# Substitutions at the interface of an antibody Fv with acyl carrier protein

The target is a bacterial acyl carrier protein.

Target sequence: MTDADIRKAFLGELTQIAPDIDADSVGPDDHLQDDLEIDSMDFLNLVTALHQRLGVDIPESDYPKIATLALAVEYLKARIG

Starting Fv, numbered sequentially along each chain: VH: EVQLVESGGGLVQPGGSLRLSCAASGFMFIIFTMNWVRQAPGKGLEWVGQIDDGLYLYTTHYAESVKGRFTISRDDSKNSLYLQMNSLKTEDTAVYYCARIRTRRRSKKQYWGQGTTVTVSS VL: DIVMTQTPLSLSVTPGQPASISCKSSQSLVDDYGYNYLNWVLQKPGQSPQRLIYEASNRDSGVPDRFSGSGSGTDFTLKISRVEAEDVGVYYCMQTYDLVTFGQGTKLEIK

Modelled complex:
Amino acid sequence: MTDADIRKAFLGELTQIAPDIDADSVGPDDHLQDDLEIDSMDFLNLVTALHQRLGVDIPESDYPKIATLALAVEYLKARIG
Amino acid sequence: EVQLVESGGGLVQPGGSLRLSCAASGFMFIIFTMNWVRQAPGKGLEWVGQIDDGLYLYTTHYAESVKGRFTISRDDSKNSLYLQMNSLKTEDTAVYYCARIRTRRRSKKQYWGQGTTVTVSS
Amino acid sequence: DIVMTQTPLSLSVTPGQPASISCKSSQSLVDDYGYNYLNWVLQKPGQSPQRLIYEASNRDSGVPDRFSGSGSGTDFTLKISRVEAEDVGVYYCMQTYDLVTFGQGTKLEIK
Repeated sequence: MTDADIRKAFLGELTQIAPDIDADSVGPDDHLQDDLEIDSMDFLNLVTALHQRLGVDIPESDYPKIATLALAVEYLKARIG
Repeated sequence: EVQLVESGGGLVQPGGSLRLSCAASGFMFIIFTMNWVRQAPGKGLEWVGQIDDGLYLYTTHYAESVKGRFTISRDDSKNSLYLQMNSLKTEDTAVYYCARIRTRRRSKKQYWGQGTTVTVSS
Repeated sequence: DIVMTQTPLSLSVTPGQPASISCKSSQSLVDDYGYNYLNWVLQKPGQSPQRLIYEASNRDSGVPDRFSGSGSGTDFTLKISRVEAEDVGVYYCMQTYDLVTFGQGTKLEIK
């Protein structure tokens, strides 16, 4: 998958969980909880959704590595087959 | 609702030690840098130090006034921040605040606890 | 270390009149993208500190529009267009460019 494909997948799952978020308005360094105001339940739902869609299991110790769009794309790219 | 609740303050003699705790709730603690800030009686705010999240390997930073005497730690499984204070001096007398302050990045939210009082006196 | 200098350290203001607080940093607080990591924090009597302004000019949610921040680089200003009784407290500028540093504080009182 390209970076663009992964970005689209991440934003797709994010906006399904938090439909108030406009995918086109998400900056690469916007913090999921601080800037986008995702609550903790929605964060956990996002982790589950990424596992189901992309096959990547994200342990809790790695959550800091997906806290922004740019970080998440880097993390997922390294772990998708 | 985001809450930060400090505890462990009290009266201690100069040269003594004290450990402060901060219980966090209402946010994903593990993905945030956390800070300690203090305020001596009748004085302004003074940053004490911070501890980064695991992306930055839990790196700590301290104000010069506390380096070598204070140690910041965190337990992400307990959503808790700690401040170990050793070799306490009378000038360490202050209200100590736990704070979620993001540095070197854009940040739309900032949270502070209610504070816990440390008195260092003979 | 970045040193933050506030002036004045004390203000006594008649209700309905404007107030202005200056903050100067020893180093530039602007990043390569043009964002200024200068914040204004208010501590009301008996309360914990609360941020009012971030990135020099952005109001936090719930902050009245009579508060405005301006400036860039090393020189910053907080203005209150019409001071109200609820505005009393101590105002701090706070940089978040390199760790955290506070100004000395400006105590605002009602005449």

All structures and binding changes described here are computed predictions, and none has been measured.

## The VH loops around target Pro64 and Asp34

The starting design, which is the first reference, is altered by VH Ile31→Val and Asp53→His. VH Ile31 lies against target His31, Phe43, Tyr63, Pro64 and Ala67, and VH Asp53 against target Pro64. The predicted grip on the target loosens, and the reference stays. No reliable pose emerges, but the shorter valine may underfill a largely nonpolar site, or histidine may crowd the proline.

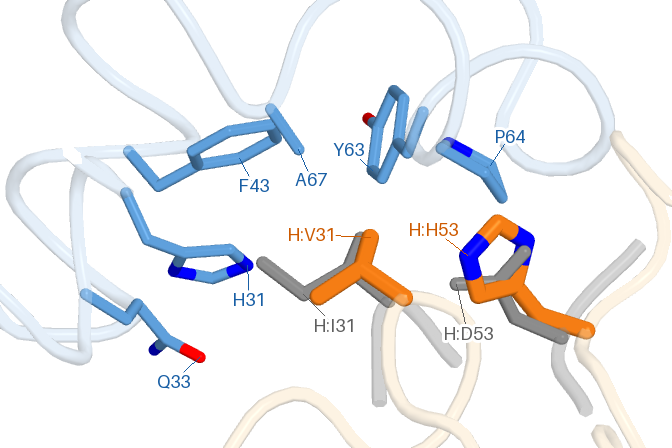
VH Ile31→Val and Asp53→His near target His31, Phe43, Tyr63 and Pro64, with old side chains gray, new ones orange and target residues blue. Each close-up shows one of several predicted models, with close polar atoms joined by dashes; only those that persist from model to model count as bonds in the text.

The next variant combines VH Ile30→Met and Gly54→Leu. The isoleucine rests on target Glu60 and Tyr63, while the glycine grazes target Pro64. The pair probably leaves the modelled binder binding less tightly. Its new contacts are uncertain, although leucine could be too bulky for a place occupied by glycine, and flexible methionine could pack less firmly than isoleucine.

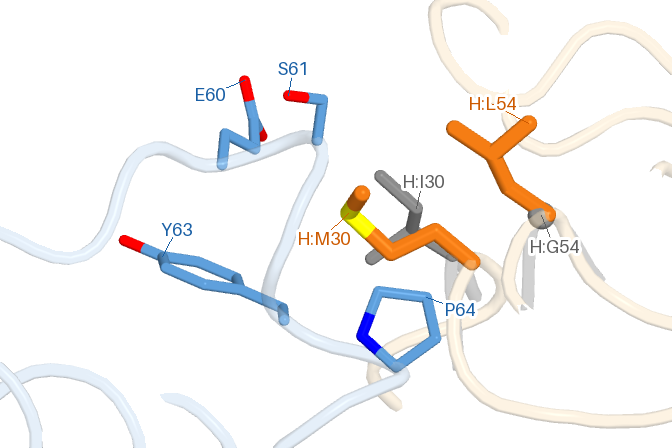
VH Ile30→Met and Gly54→Leu beside target Glu60, Tyr63 and Pro64.

VH Gly26→His and Arg102→Asn replace a glycine that skims target Ser40 and an arginine that lies on target His31 and forms a salt bridge with target Asp35. In a word, the prediction is worse. The binder cannot be placed with confidence. Neutral asparagine cannot keep the salt bridge, a plausible cost, though the histidine may contribute.

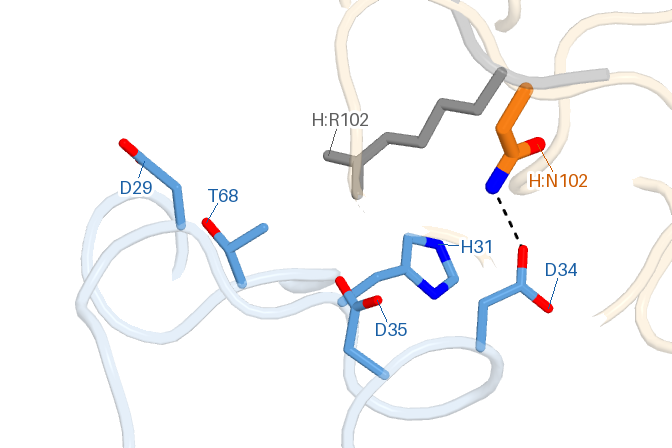
VH Arg102→Asn with target Asp29, His31, Asp34 and Asp35.

With VH Phe27→Thr and Ser107→Tyr, the residues exchanged are a phenylalanine in marginal contact with target Gln33 and Ser40 and a serine hydrogen-bonded to target Asp34. The computed outcome is a less stable complex, with unresolved geometry. Tyrosine may hold its hydroxyl too far out to replace that of serine, and the phenylalanine may have supported CDR-H1 from within.

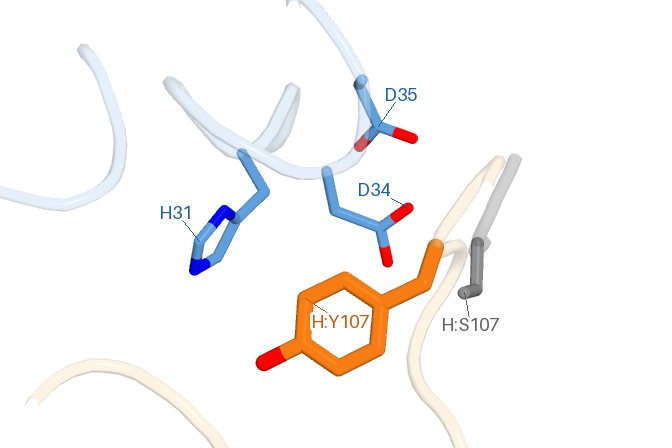
VH Ser107→Tyr, laid onto the reference pose, near target His31, Asp34 and Asp35.

VH Ile30→Pro and Ile31→Leu change adjacent residues, the first touching target Glu60 and Tyr63, the second seated among target His31, Phe43, Tyr63, Pro64 and Ala67. As a result, predicted affinity decreases. No dependable contacts can be assigned. Since both replacements are nonpolar, shape is the likelier difficulty: proline restricts the backbone, and leucine branches at a different carbon.

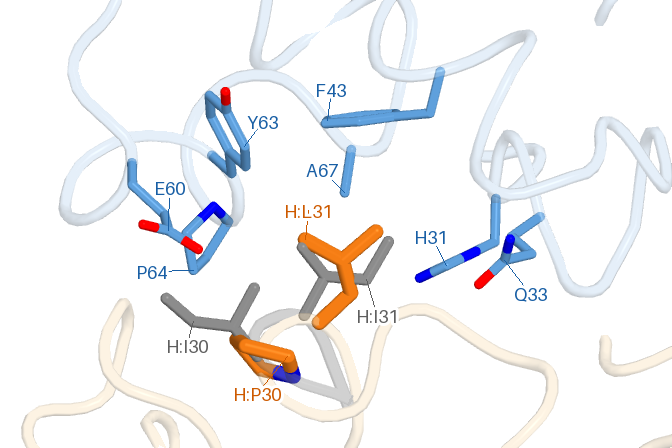
VH Ile30→Pro and Ile31→Leu among target Phe43, Glu60, Tyr63 and Pro64.

VH Ile30→His again replaces the contact with target Glu60 and Tyr63, and VH Arg106→His replaces an arginine that only brushes target Asp35. With these swapped in, the Fv is expected to be a weaker binder. Its pose is unclear, but it may miss both an aliphatic contact and a positive charge near an acidic surface, as histidine is mostly neutral.

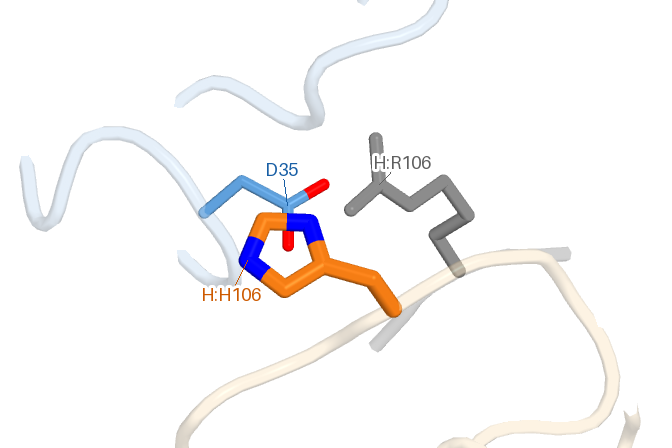
VH Arg106→His, laid onto the reference pose, beside target Asp35.

The binder is next altered by VH Ile30→Val and Phe32→Glu. The isoleucine meets target Glu60 and Tyr63, and the phenylalanine covers target His31, Gln33 and Asp34. Its modelled hold on the target is thereby loosened. Although no trustworthy structure results, glutamate would exchange an aromatic surface for a negative charge beside target Asp34, which suggests repulsion.

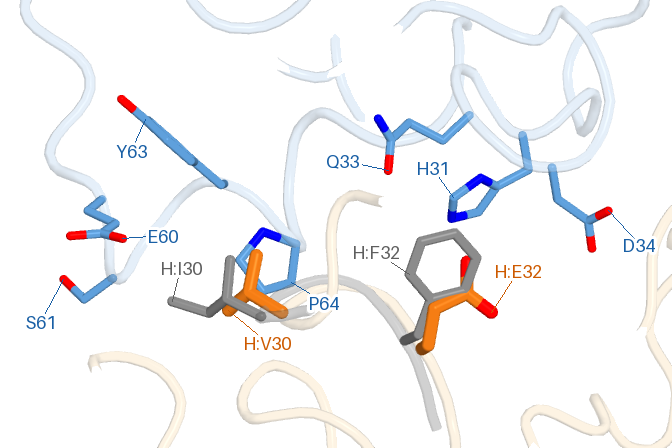
VH Ile30→Val and Phe32→Glu, laid onto the reference pose, with target His31, Asp34, Glu60 and Tyr63.

VH Leu55→Phe and Arg102→Trp put aromatic rings in place of a leucine touching target Leu71 and the arginine that engages target His31 and Asp35. The prediction is that this variant probably binds less tightly, so the starting design remains the reference. The new arrangement is uncertain. Tryptophan cannot supply the salt bridge, and phenylalanine may be too large for its site.

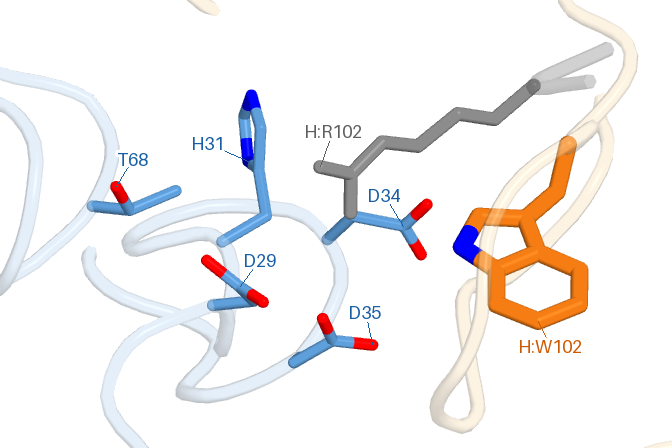
VH Arg102→Trp, laid onto the reference pose, near target His31 and Asp35.

## CDR-H3 near target Asp29 and Glu37, and the adjoining loops

VH Arg105→Phe and Lys109→Tyr both fall in CDR-H3. The arginine has no persistent target contact, whereas the lysine lies along target Glu37 and hydrogen-bonds through its backbone to target Asp34. The predicted verdict is, in a word, better, and this variant becomes the reference.

VH Phe105 now rests on target Asp29, and VH Tyr109 keeps the lysine's contacts while adding a hydrogen bond to target Glu37. Elsewhere, VH Ile31 gains a backbone hydrogen bond to target His31, VH Leu55 reaches target Pro64, and VH Lys108 trades contact with target Asp35 for a salt bridge to target Glu37. The broader contact may explain the gain, but neither substitution is isolated.

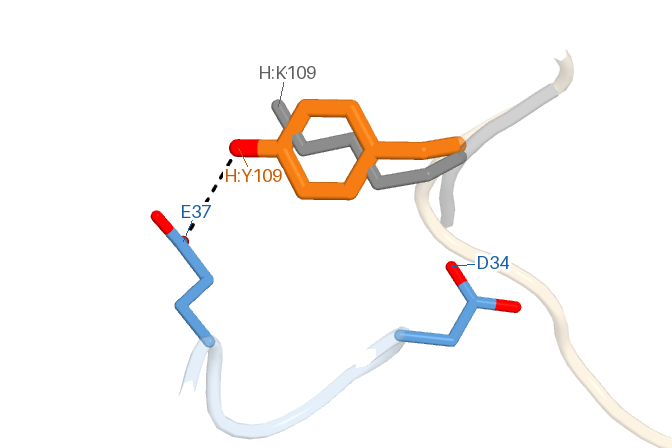
VH Lys109→Tyr with target Asp34 and Glu37.

On this background come VH Met28→His and Arg102→Gln. The methionine lies across target Ser40, Phe43, Leu44 and Tyr63, with its backbone bonded to target Gln33 and Ser40. The arginine engages target His31 and Asp35 and here also hydrogen-bonds to the backbone of target Asp29. The computed outcome is a greatly destabilized complex. No pose is convincing, perhaps because a hydrophobic anchor and a salt bridge are removed together.

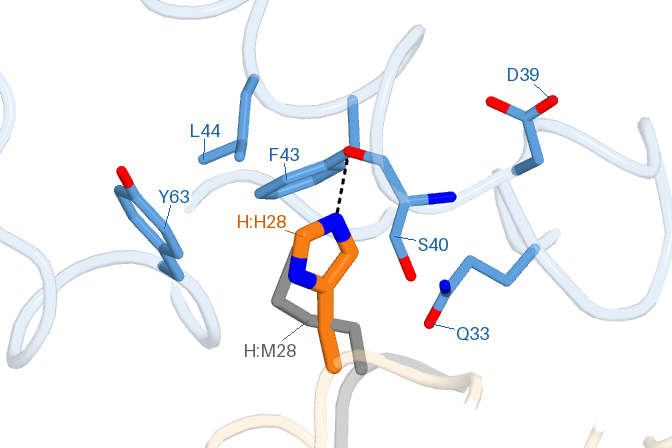
VH Met28→His among target Gln33, Ser40, Phe43, Leu44 and Tyr63.

VH Ile30→Arg and Tyr109→Phe replace the isoleucine on target Glu60 and Tyr63 and the tyrosine bonded to target Asp34 and Glu37. As a result, predicted affinity falls sharply, and the reference is kept. The contacts cannot be read reliably. Arginine could in principle pair with target Glu60, but its length and charge may suit the neighbouring nonpolar surface poorly.

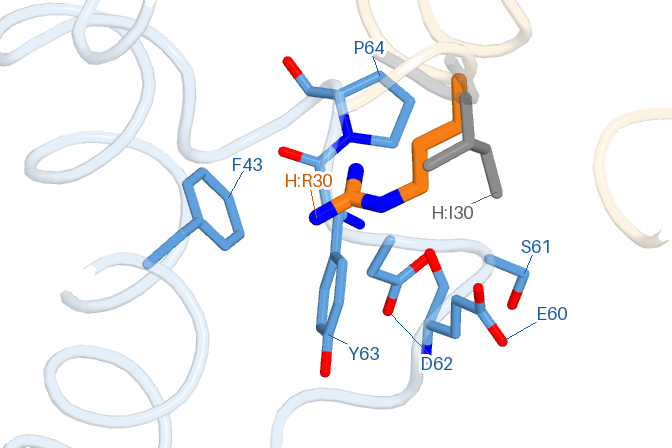
VH Ile30→Arg, laid onto the reference pose, near target Glu60, Tyr63 and Pro64.

VH Tyr109→Phe is then paired with VH Leu55→Ala. The tyrosine bonds to target Asp34 and Glu37 as before, and the leucine touches target Pro64, Lys65 and Leu71. With these swapped in, the Fv ends up a far stronger predicted binder and becomes the reference.

VH Ala55 reaches the same residues as leucine did. VH Phe109 loses the hydrogen bond to target Glu37, but lies against it and target Asp34 and keeps the backbone bond. VH Ile30 loses contact with target Tyr63, and VH Lys108 its backbone bond to target Asp34. These contacts do not explain so large a gain, though alanine may let CDR-H2 settle with less crowding.

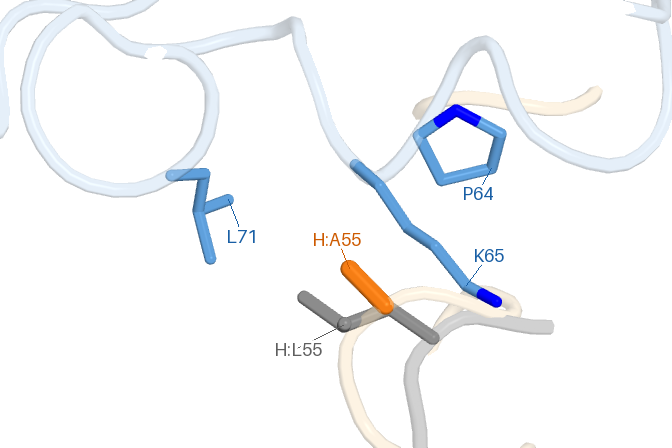
VH Leu55→Ala beside target Pro64, Lys65 and Leu71.

## The interface around target His31 and Phe43

VH Ile30→Val shortens a side chain now touching target Glu60 and Pro64, while VH Arg102→His replaces the link to target Asp29, His31 and Asp35. The binder's predicted grip is thereby loosened greatly. No secure pose is available, but histidine probably lacks the reach and charge to join the two aspartates, and valine may add to the loss.

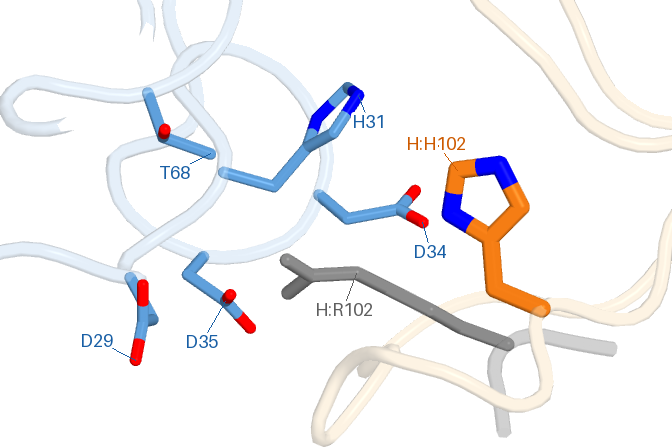
VH Arg102→His with target Asp29, His31 and Asp35.

VH Met28→Tyr is combined with VH Asp53→Val. In this reference the methionine contacts target Ser40, Phe43 and Tyr63 and bonds through its backbone to target Gln33, while the aspartate meets target Pro64. The pair probably leaves the modelled Fv binding far less tightly. Its placement is doubtful. A rigid ring may not fit where methionine can bend, although valine could also disturb CDR-H2.

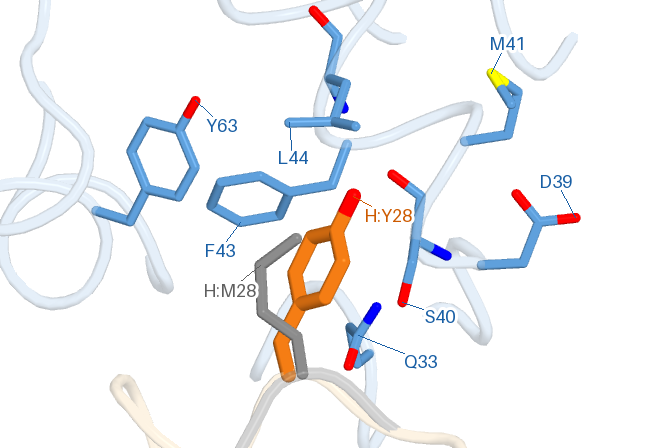
VH Met28→Tyr, laid onto the reference pose, among target Ser40, Phe43, Leu44 and Tyr63.

VH Met28→Tyr recurs at the same site, now with VH Ala55→Gly, which removes the methyl group facing target Pro64, Lys65 and Leu71. Put briefly, the prediction is much worse, again without a dependable structure. The shared tyrosine is a natural suspect, but it is never tested alone, and glycine may cost both packing and loop rigidity.

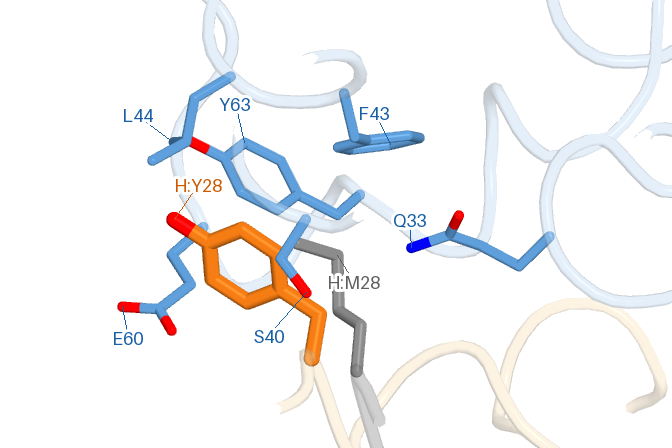
VH Met28→Tyr near target Gln33, Ser40, Phe43 and Tyr63.

VH Phe32→Ser and Phe109→Pro remove two rings, the first lying over target His31, Gln33 and Asp34, the second against target Asp34 and Glu37. The computed outcome is a strongly destabilized complex, and the reference is unchanged. The new contacts are unknown, but serine would cover much less surface, and proline has no amide hydrogen to offer target Asp34 in a backbone bond.

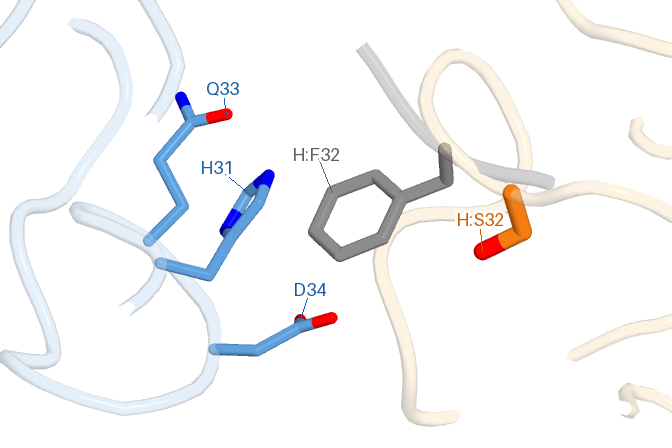
VH Phe32→Ser beside target His31, Gln33 and Asp34.

## CDR-L1 and CDR-H3 along the acidic surface

VH Phe105→Tyr adds a hydroxyl to the ring on target Asp29, and VL Tyr37→Leu changes a residue with no lasting target contact. As a result, predicted affinity increases, and both pass into the reference.

VH Tyr105 still rests on target Asp29, and VL Leu37 makes no steady contact either. However, VL Tyr33 now lies against target Pro28 and Asp29 and hydrogen-bonds to the latter, while VH Ala55 loses target Leu71. The benefit may be indirect, with one or both substitutions letting CDR-L1 approach the target.

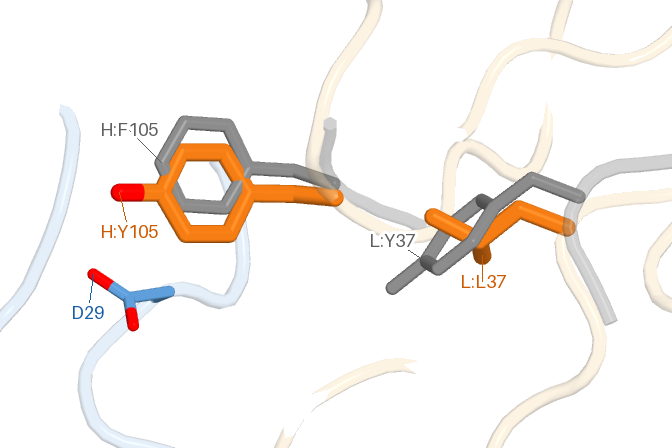
VH Phe105→Tyr and VL Tyr37→Leu with target Asp29.

VH Tyr105→Phe and Phe109→Lys restore earlier residues, replacing the tyrosine on target Asp29 and the phenylalanine against target Asp34 and Glu37. With these swapped in, the Fv is expected to be a stronger binder, and it becomes the reference.

Both positions keep their packing, and VH Lys108 and Lys109 regain backbone hydrogen bonds to target Asp34. VH Ala55 recovers target Leu71. In exchange, VH Met28 loses contact with target Leu44, VH Ile31 with target Ala67, and VH Arg100 gives up its salt bridge to target Asp34. Lysine plausibly complements this acidic surface, yet an earlier variant improves while removing it, so any advantage may depend on context.

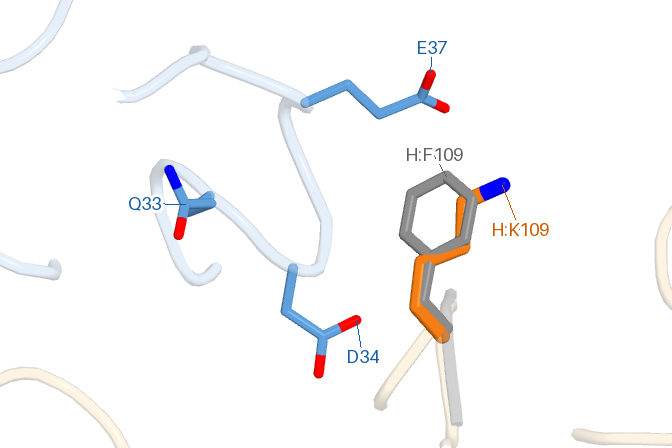
VH Phe109→Lys near target Gln33, Asp34 and Glu37.

## The interface as a whole

This variant is the best of the series and is predicted to bind far better than the start. It differs from the start by VH Leu55→Ala, VH Arg105→Phe and VL Tyr37→Leu.

Final design: VH: EVQLVESGGGLVQPGGSLRLSCAASGFMFIIFTMNWVRQAPGKGLEWVGQIDDGAYLYTTHYAESVKGRFTISRDDSKNSLYLQMNSLKTEDTAVYYCARIRTRFRSKKQYWGQGTTVTVSS VL: DIVMTQTPLSLSVTPGQPASISCKSSQSLVDDYGYNLLNWVLQKPGQSPQRLIYEASNRDSGVPDRFSGSGSGTDFTLKISRVEAEDVGVYYCMQTYDLVTFGQGTKLEIK

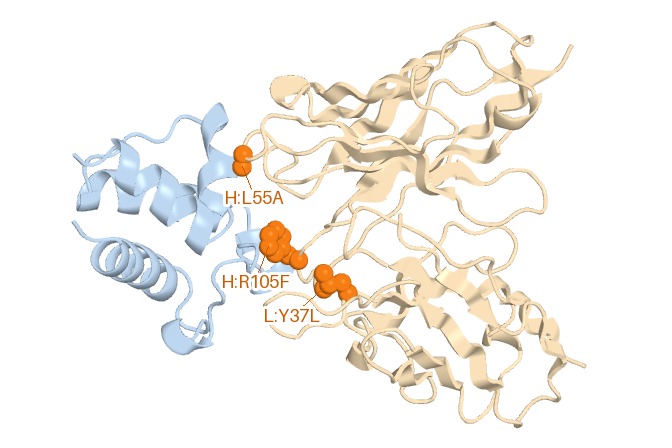
The whole final complex, with the target pale blue, the binder pale orange and the side chains that differ from the start as orange spheres.

The predictions favor a binder that meets the target's nonpolar patch with a closely fitted, hydrophobic CDR-H1. Flexible VH Met28 and branched VH Ile31 share target Phe43 and Tyr63, VH Ile30 lies on target Glu60 and Pro64, and aromatic VH Phe32 covers target His31, Gln33 and Asp34. In CDR-H2, a small alanine at VH 55 suffices against target Pro64, Lys65 and Leu71.

Along the acidic surface, they favor positive charges and hydrogen-bond donors. VH Arg102 links target Asp29, His31 and Asp35, VH Arg106 pairs with target Asp30, and VH Ser107 and the backbones of VH Lys108 and Lys109 hold target Asp34. An aromatic ring at VH 105 joins VL Tyr33 on target Asp29, with leucine at VL 37. VH 109 is more permissive, since lysine, tyrosine and phenylalanine each appear in an improved variant.

The predictions disfavor variants that replace VH Arg102, Ile30 or Ile31, put a ring at VH 28, make VH 32 small or acidic, add bulk at VH 54, 55 or 107, or place proline at VH 109. Because every variant carries two substitutions, each of these preferences is an inference from pairs.